Researcher: A cysteine on a β-strand marks this site on an oomycete phosphotyrosine protein phosphatase I domain-containing protein.

The target sequence is: MVGVLFLCLGNICRSPAAEGVFKGLVARDGKMSAYDIDSCGTGGGASNWYKPNGFSYHEGDSADSRMKKEAKKRGYTLSSKSRPLTPEDLRRFDHIICMDSNNVRAVHEAATFWAPSTLRSPRPRSPS

The starting nanobody is: QVQLVESGGGLVQAGGTLKLSCAASGSLSSANILAWYRQAPGKQRELVASILRSDDANYADSVKGRFTISKDNAENTLYLRMNSLKPEDTAVYYCKAERSVGLVIHLYWGQGTQVTVSS

Predicted complex (target, then binder):
Amino acid sequence: MVGVLFLCLGNICRSPAAEGVFKGLVARDGKMSAYDIDSCGTGGGASNWYKPNGFSYHEGDSADSRMKKEAKKRGYTLSSKSRPLTPEDLRRFDHIICMDSNNVRAVHEAATFWAPSTLRSPRPRSPS
Amino acid sequence: QVQLVESGGGLVQAGGTLKLSCAASGSLSSANILAWYRQAPGKQRELVASILRSDDANYADSVKGRFTISKDNAENTLYLRMNSLKPEDTAVYYCKAERSVGLVIHLYWGQGTQVTVSS
């Protein structure tokens, strides 16, 4: 199983669209069981999104309504809810597909911050 | 693709020393973060130590002062020197590399090497 995580700033436009399209293509090819597919964000503009007591703009929001409508016209359903990247994602996924260089930098900053953390994260290679 | 292969595990008496190696098939100097993780039976996998491209190293509290992470970019090898080993250190130890290529961040894992510390 190959883990693929799409990532943008807010997780309401670009990464939900990429997730929805990739899921649709994988489903069309009958390969859903070969992939673990999700999307997430890097805080939506919050500077503390990866820190204790931090927050992420848009968390819990559906994808942007204009994006959902356009995707539906093209045969794709966007059902994601916005969430920030977590330490568990860095163990669960094999590839993080960023949308711009700022996204890449934000992942690196978060991963660096989490590296000395005493917080323990499960390694779910869950078949469920 | 980067392949990571751990070695140097084994059975050791409490208080002993082991040195783990992680050989990489590609350049480690391009990795953003290199790390050692461990997973004991019935427990969740935990971070043990990490080293940044800048050579800044970080350690879990449970291993501080006993373990040392280092890397050799010329040999493409990551190391974990483990001193004053305790039975609680018994686990499978995994090497991990995080590497960015363009807008894609790749997360590579080794297959693990068993460390068993007898009392």

Modeller: CDR3 pairs with the backbone of target D94, I96 and C98. Every structure is computed, and every effect comes from comparing predicted interfaces, with nothing measured. Numbering is sequential along each chain, and residues are the binder's unless labelled as target. The template is the best design so far.

Researcher: L103 touches target C98 and D100; I105 touches target C98, V104 and V107. Is L103V/I105T enhancing, neutral or detrimental for affinity?

Modeller: Strongly detrimental, as predicted, with no reliable pose. Smaller side chains, one polar, may undermine the strand pairing.

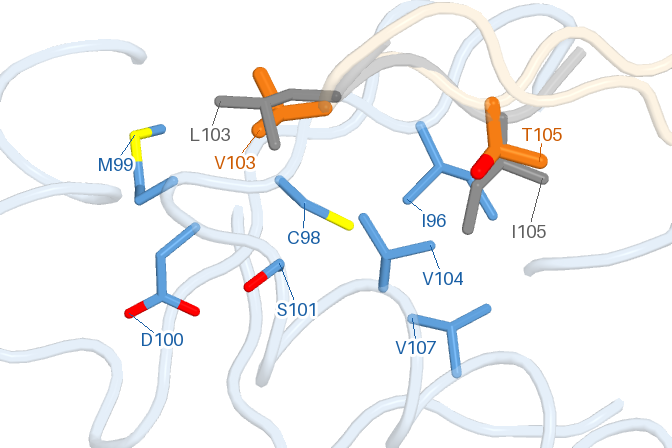
L103V/I105T, old side chains gray and new orange, with target I96, C98, D100 and V107 in blue. Only one of the repeated predictions is pictured each time, with dashes for its possible hydrogen bonds; the text goes by what most predictions agree on, which may be fewer bonds.

Researcher: S50 grazes target A115, and G102 target V104. Does S50E/G102I leave binding better or worse?

Modeller: Much worse, in the prediction. Both contacts stay marginal, and I105 loses target V104. Added bulk or charge may shift the fit.

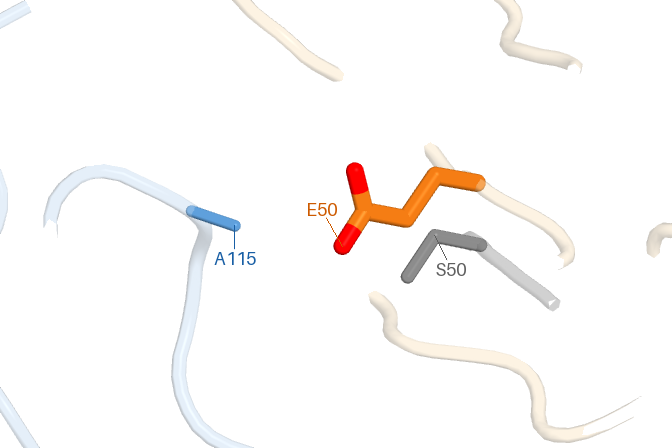
S50E with target A115.

Researcher: E98 skims target H108 and A111, while L107 rests on target L90 and I96. What is the net effect of E98F/I105S/L107F?

Modeller: A large predicted loss in binding. The pose is uncertain, though serine plausibly removes nonpolar packing at 105.

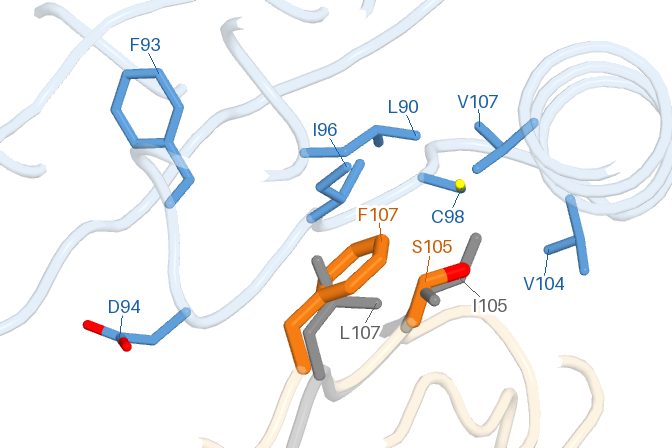
I105S/L107F with target L90, I96 and V107.

Researcher: How is binding affected by L103G/L107R, at the positions paired with target C98 and D94?

Modeller: Very negatively, as modelled, and no convincing complex forms. Glycine may loosen the strand, while arginine brings charge to a nonpolar patch.

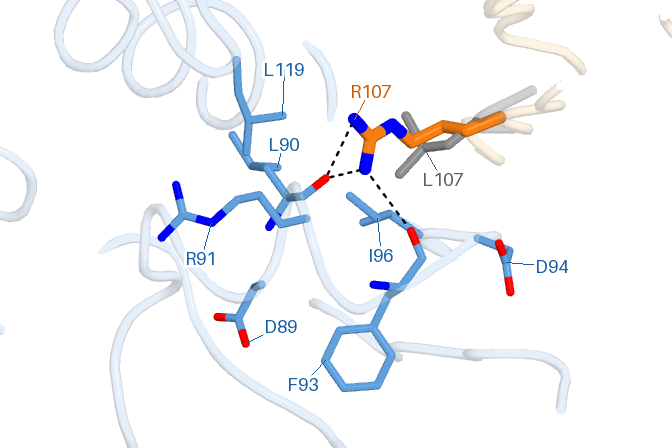
L107R with target L90, D94 and I96.

Researcher: L52 leans on target T112. With L52F/L103V/I105R/L107N, also altering the paired strand, would binding remain the same?

Modeller: No, it is predicted to fall sharply. Placement is unreliable, perhaps because two hydrophobic side chains turn polar.

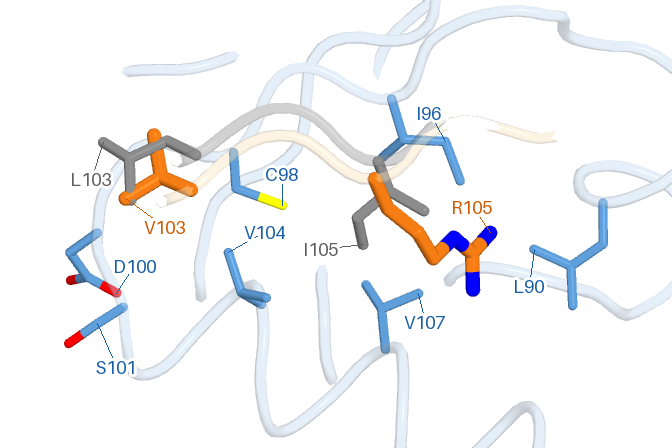
I105R/L103V laid onto the earlier design's pose, with target C98, V104 and V107.

Researcher: S100, like G102, just reaches target V104. Should we expect S100G/G102Y/L107K to improve the binder?

Modeller: No, expect a steep decline, without a dependable pose. Lysine probably suits target L90 and I96 poorly, though it isn't tested alone.

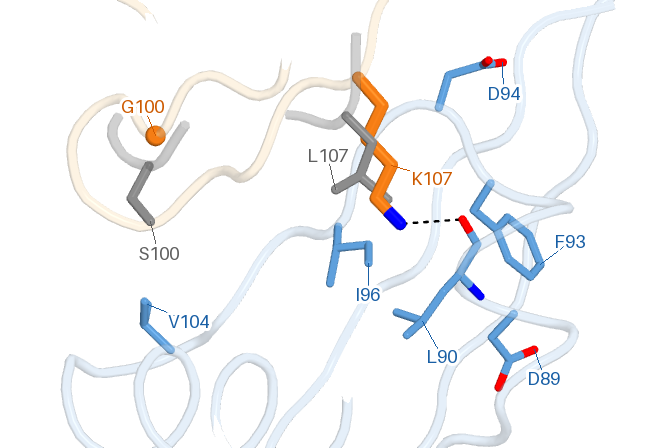
L107K/S100G with target L90, I96 and V104.

Researcher: How would you classify S50R/I105D/L107W, which changes the serine near target A115 and two nonpolar strand contacts?

Modeller: Highly detrimental to predicted affinity, with the pose unresolved. Burying aspartate is costly, and tryptophan may be too large.

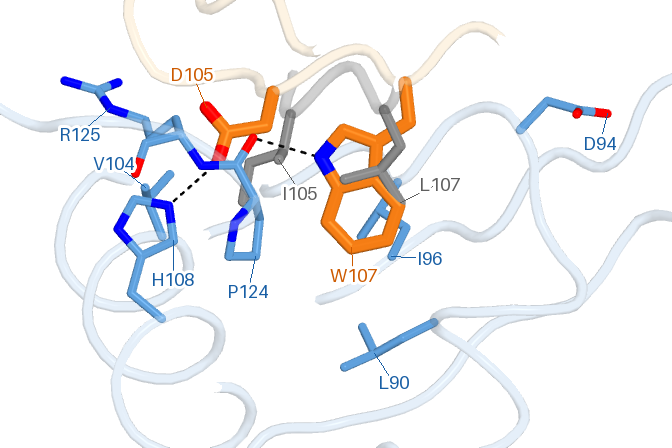
I105D/L107W with target L90, I96 and V104.

Researcher: Is binding better or worse with L103Q/L107R, replacing the leucines against target C98 and L90?

Modeller: Far worse, by prediction. No trustworthy arrangement emerges, again suggesting that the strand needs its nonpolar packing.

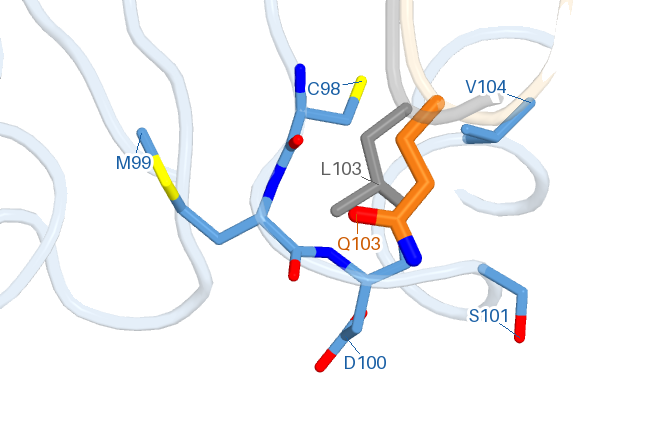
L103Q with target C98, M99 and D100.

Researcher: N32 contacts target H108, and Y59 brushes target P116. What is the net effect of N32D/Y59I?

Modeller: Essentially none on computed binding. D32 keeps its contact, I59 makes a backbone hydrogen bond with target P116, and N58 reaches target S117. These additions bring no evident benefit.

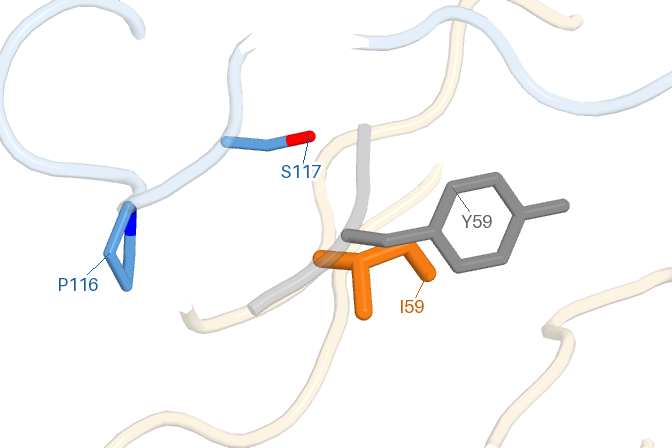
Y59I with target P116 and S117.

Researcher: I33 sits against target A111. How is binding affected by I33Y/S50Q/L107H?

Modeller: Negatively, in the model, so the starting design remains the template. H107 hydrogen-bonds to the backbone of target L90 and F93, but Y33 has no stable contact, N32 loses target H108, and I105 loses target V104. The new bonds apparently cannot repay the lost packing.

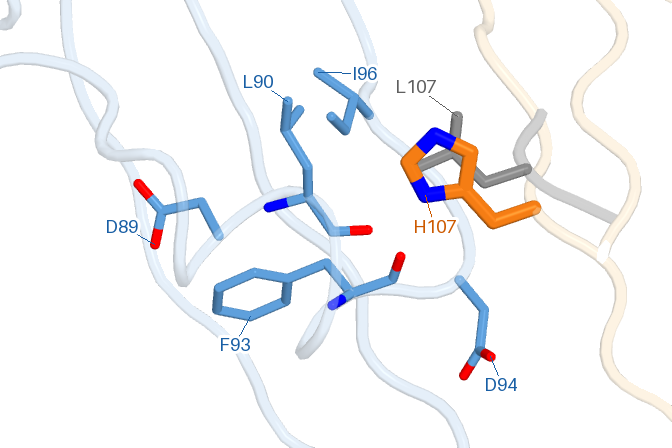
L107H with target L90, F93 and D94.

Researcher: D56 has no lasting contact, E98 skims the target helix, and binder V104 meets target I97. With D56T/E98F/V104I, would binding remain the same?

Modeller: No, predicted binding increases, and this becomes the template. F98 covers target V107, H108 and A111, and I104 retains target I97, although N32 loses target H108 and I105 loses target V104. An aromatic ring probably suits this largely nonpolar helix face better than a carboxylate, but the mutations aren't separated. E98F's earlier failure came alongside changes at 105 and 107.

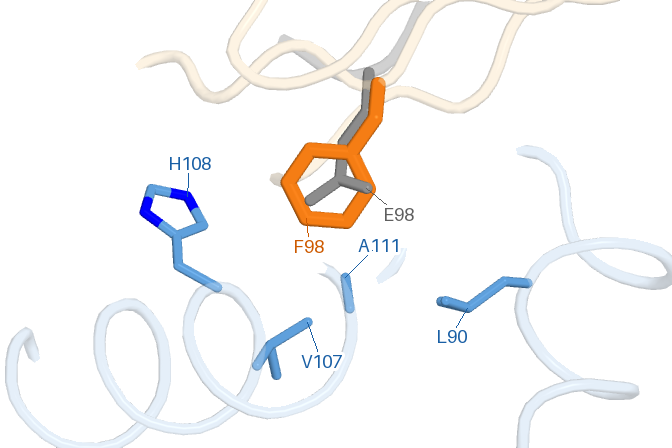
E98F with target V107, H108 and A111.

Researcher: S100 now hydrogen-bonds to target H108, and H106 to target H95. Should F98M/S100G/L103Y/H106N improve the binder?

Modeller: No, expect no meaningful change. M98 lacks the contact with target V107 and G100 loses the hydrogen bond, but Y103 spreads across target C98 through S101, and N106 still bonds to target H95. Gains and losses may cancel.

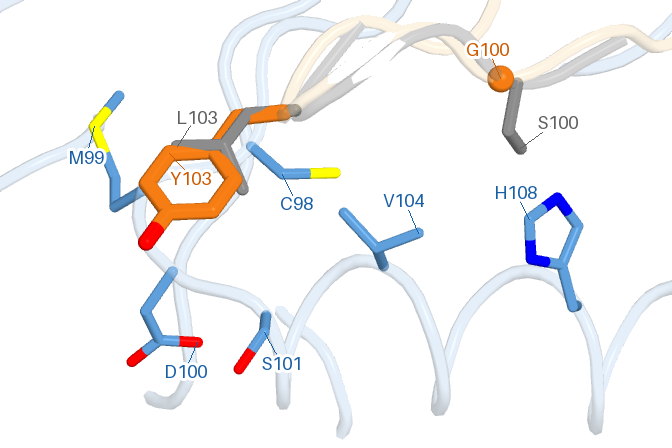
L103Y/S100G with target C98, M99, D100, S101 and H108.

Researcher: N58 lies against target P116. Does N58S/S100I, giving up the serine's bond to target H108, leave binding better or worse?

Modeller: Better, as predicted, and both mutations carry forward. S58 keeps target P116, I100 nestles against target V104 and H108, and I33 also reaches target H108. Broader hydrophobic coverage of the helix is the likely reason.

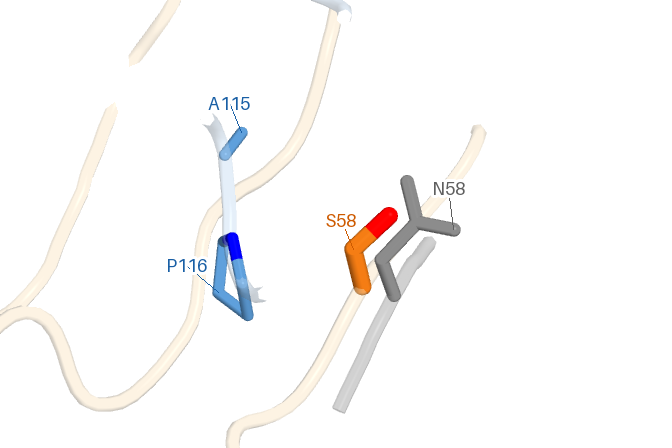
N58S with target A115 and P116.

Researcher: D55, A57 and V101 make no consistent contacts. What is the net effect of D55G/A57T/V101I?

Modeller: No net effect is predicted, so the template stands. T57 grazes target T118, S58 bonds to the backbone of target P116, and N32 regains target H108, all seemingly minor additions.

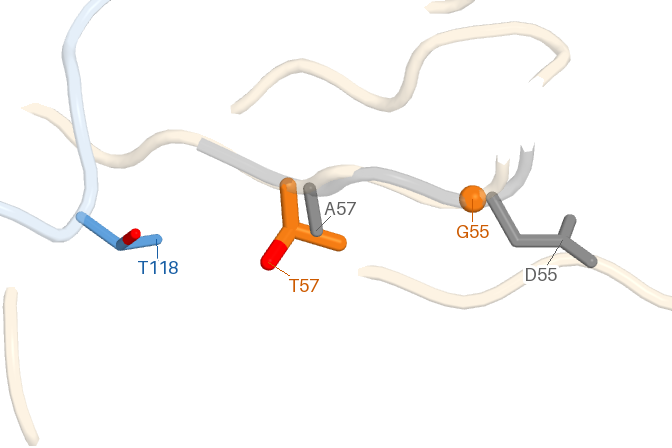
A57T/D55G with target T118.

Researcher: S30 and A31, like A57, lack stable contacts, while S58 touches target P116. How is binding affected by S30R/A31I/A57T/S58G?

Modeller: Positively, in the prediction, making this the template. R30 and I31 find no steady partner, T57 and G58 only brush the loop around target S117, and L103 stops packing against target C98. The contacts don't explain the gain.

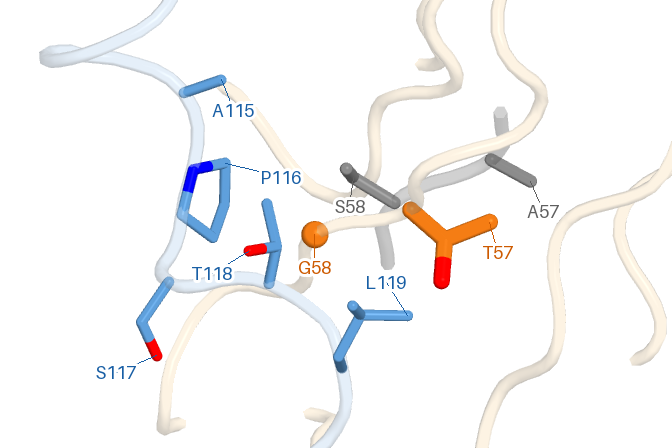
S58G/A57T with target P116, S117 and T118.

Researcher: T56 and R99 have no regular partners, and G58 skirts that loop. With T56D/G58S/R99L, would binding remain the same?

Modeller: Yes, modelled binding stays about equal, and the template is kept. S58 again rests on target P116, and L103 on target C98. Two mutations are reversed here, suggesting neither is essential.

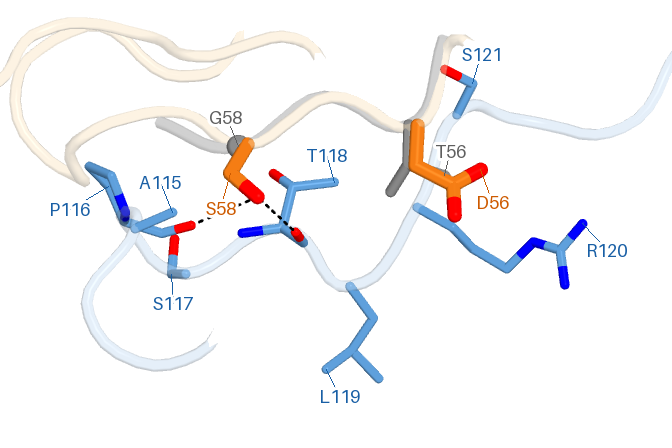
G58S/T56D with target P116, S117 and T118.

Researcher: Which design is best overall?

Modeller: The one carrying S30R/A31I/D56T/A57T/N58G/E98F/S100I/V104I. Its interface is confidently modelled, and it is predicted to bind far better than the start.

Its sequence is: QVQLVESGGGLVQAGGTLKLSCAASGSLSRINILAWYRQAPGKQRELVASILRSDTTGYADSVKGRFTISKDNAENTLYLRMNSLKPEDTAVYYCKAFRIVGLIIHLYWGQGTQVTVSS

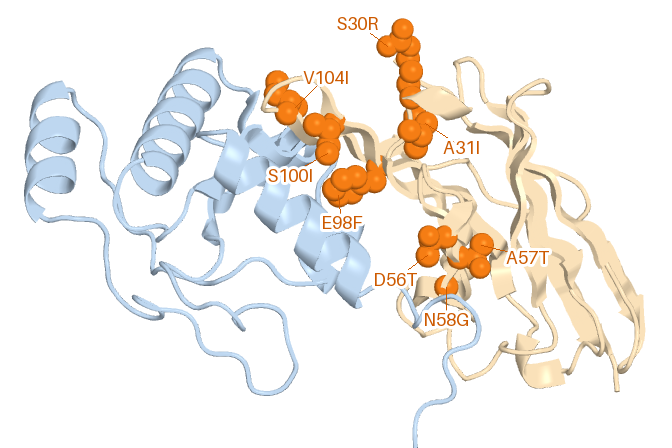
The final complex, target pale blue and binder pale orange, with side chains that differ from the start as orange spheres.

Researcher: What does this target want from a binder?

Modeller: The predictions favor a CDR3 strand whose residues 103, 105 and 107 pair with the backbone of target C98, I96 and D94. Keep I105 and L107 aliphatic. Leucine or tyrosine appears workable at 103, valine or isoleucine at 104, and histidine or asparagine at 106 for bonding to target H95.

They also favor hydrophobic cover for the target helix from V104 to T112, supplied by F98, I100, I33 and L52. Around this core, K96 bonds to the backbone of target L90, Y37 and W109 meet target R91, and L47 meets target A115 and P116.

Avoid polar or charged residues at 105 and 107, aromatics at 107, and perhaps enlarging 50 or 102. Every variant with such a change is predicted to bind worse, although each carries other mutations too.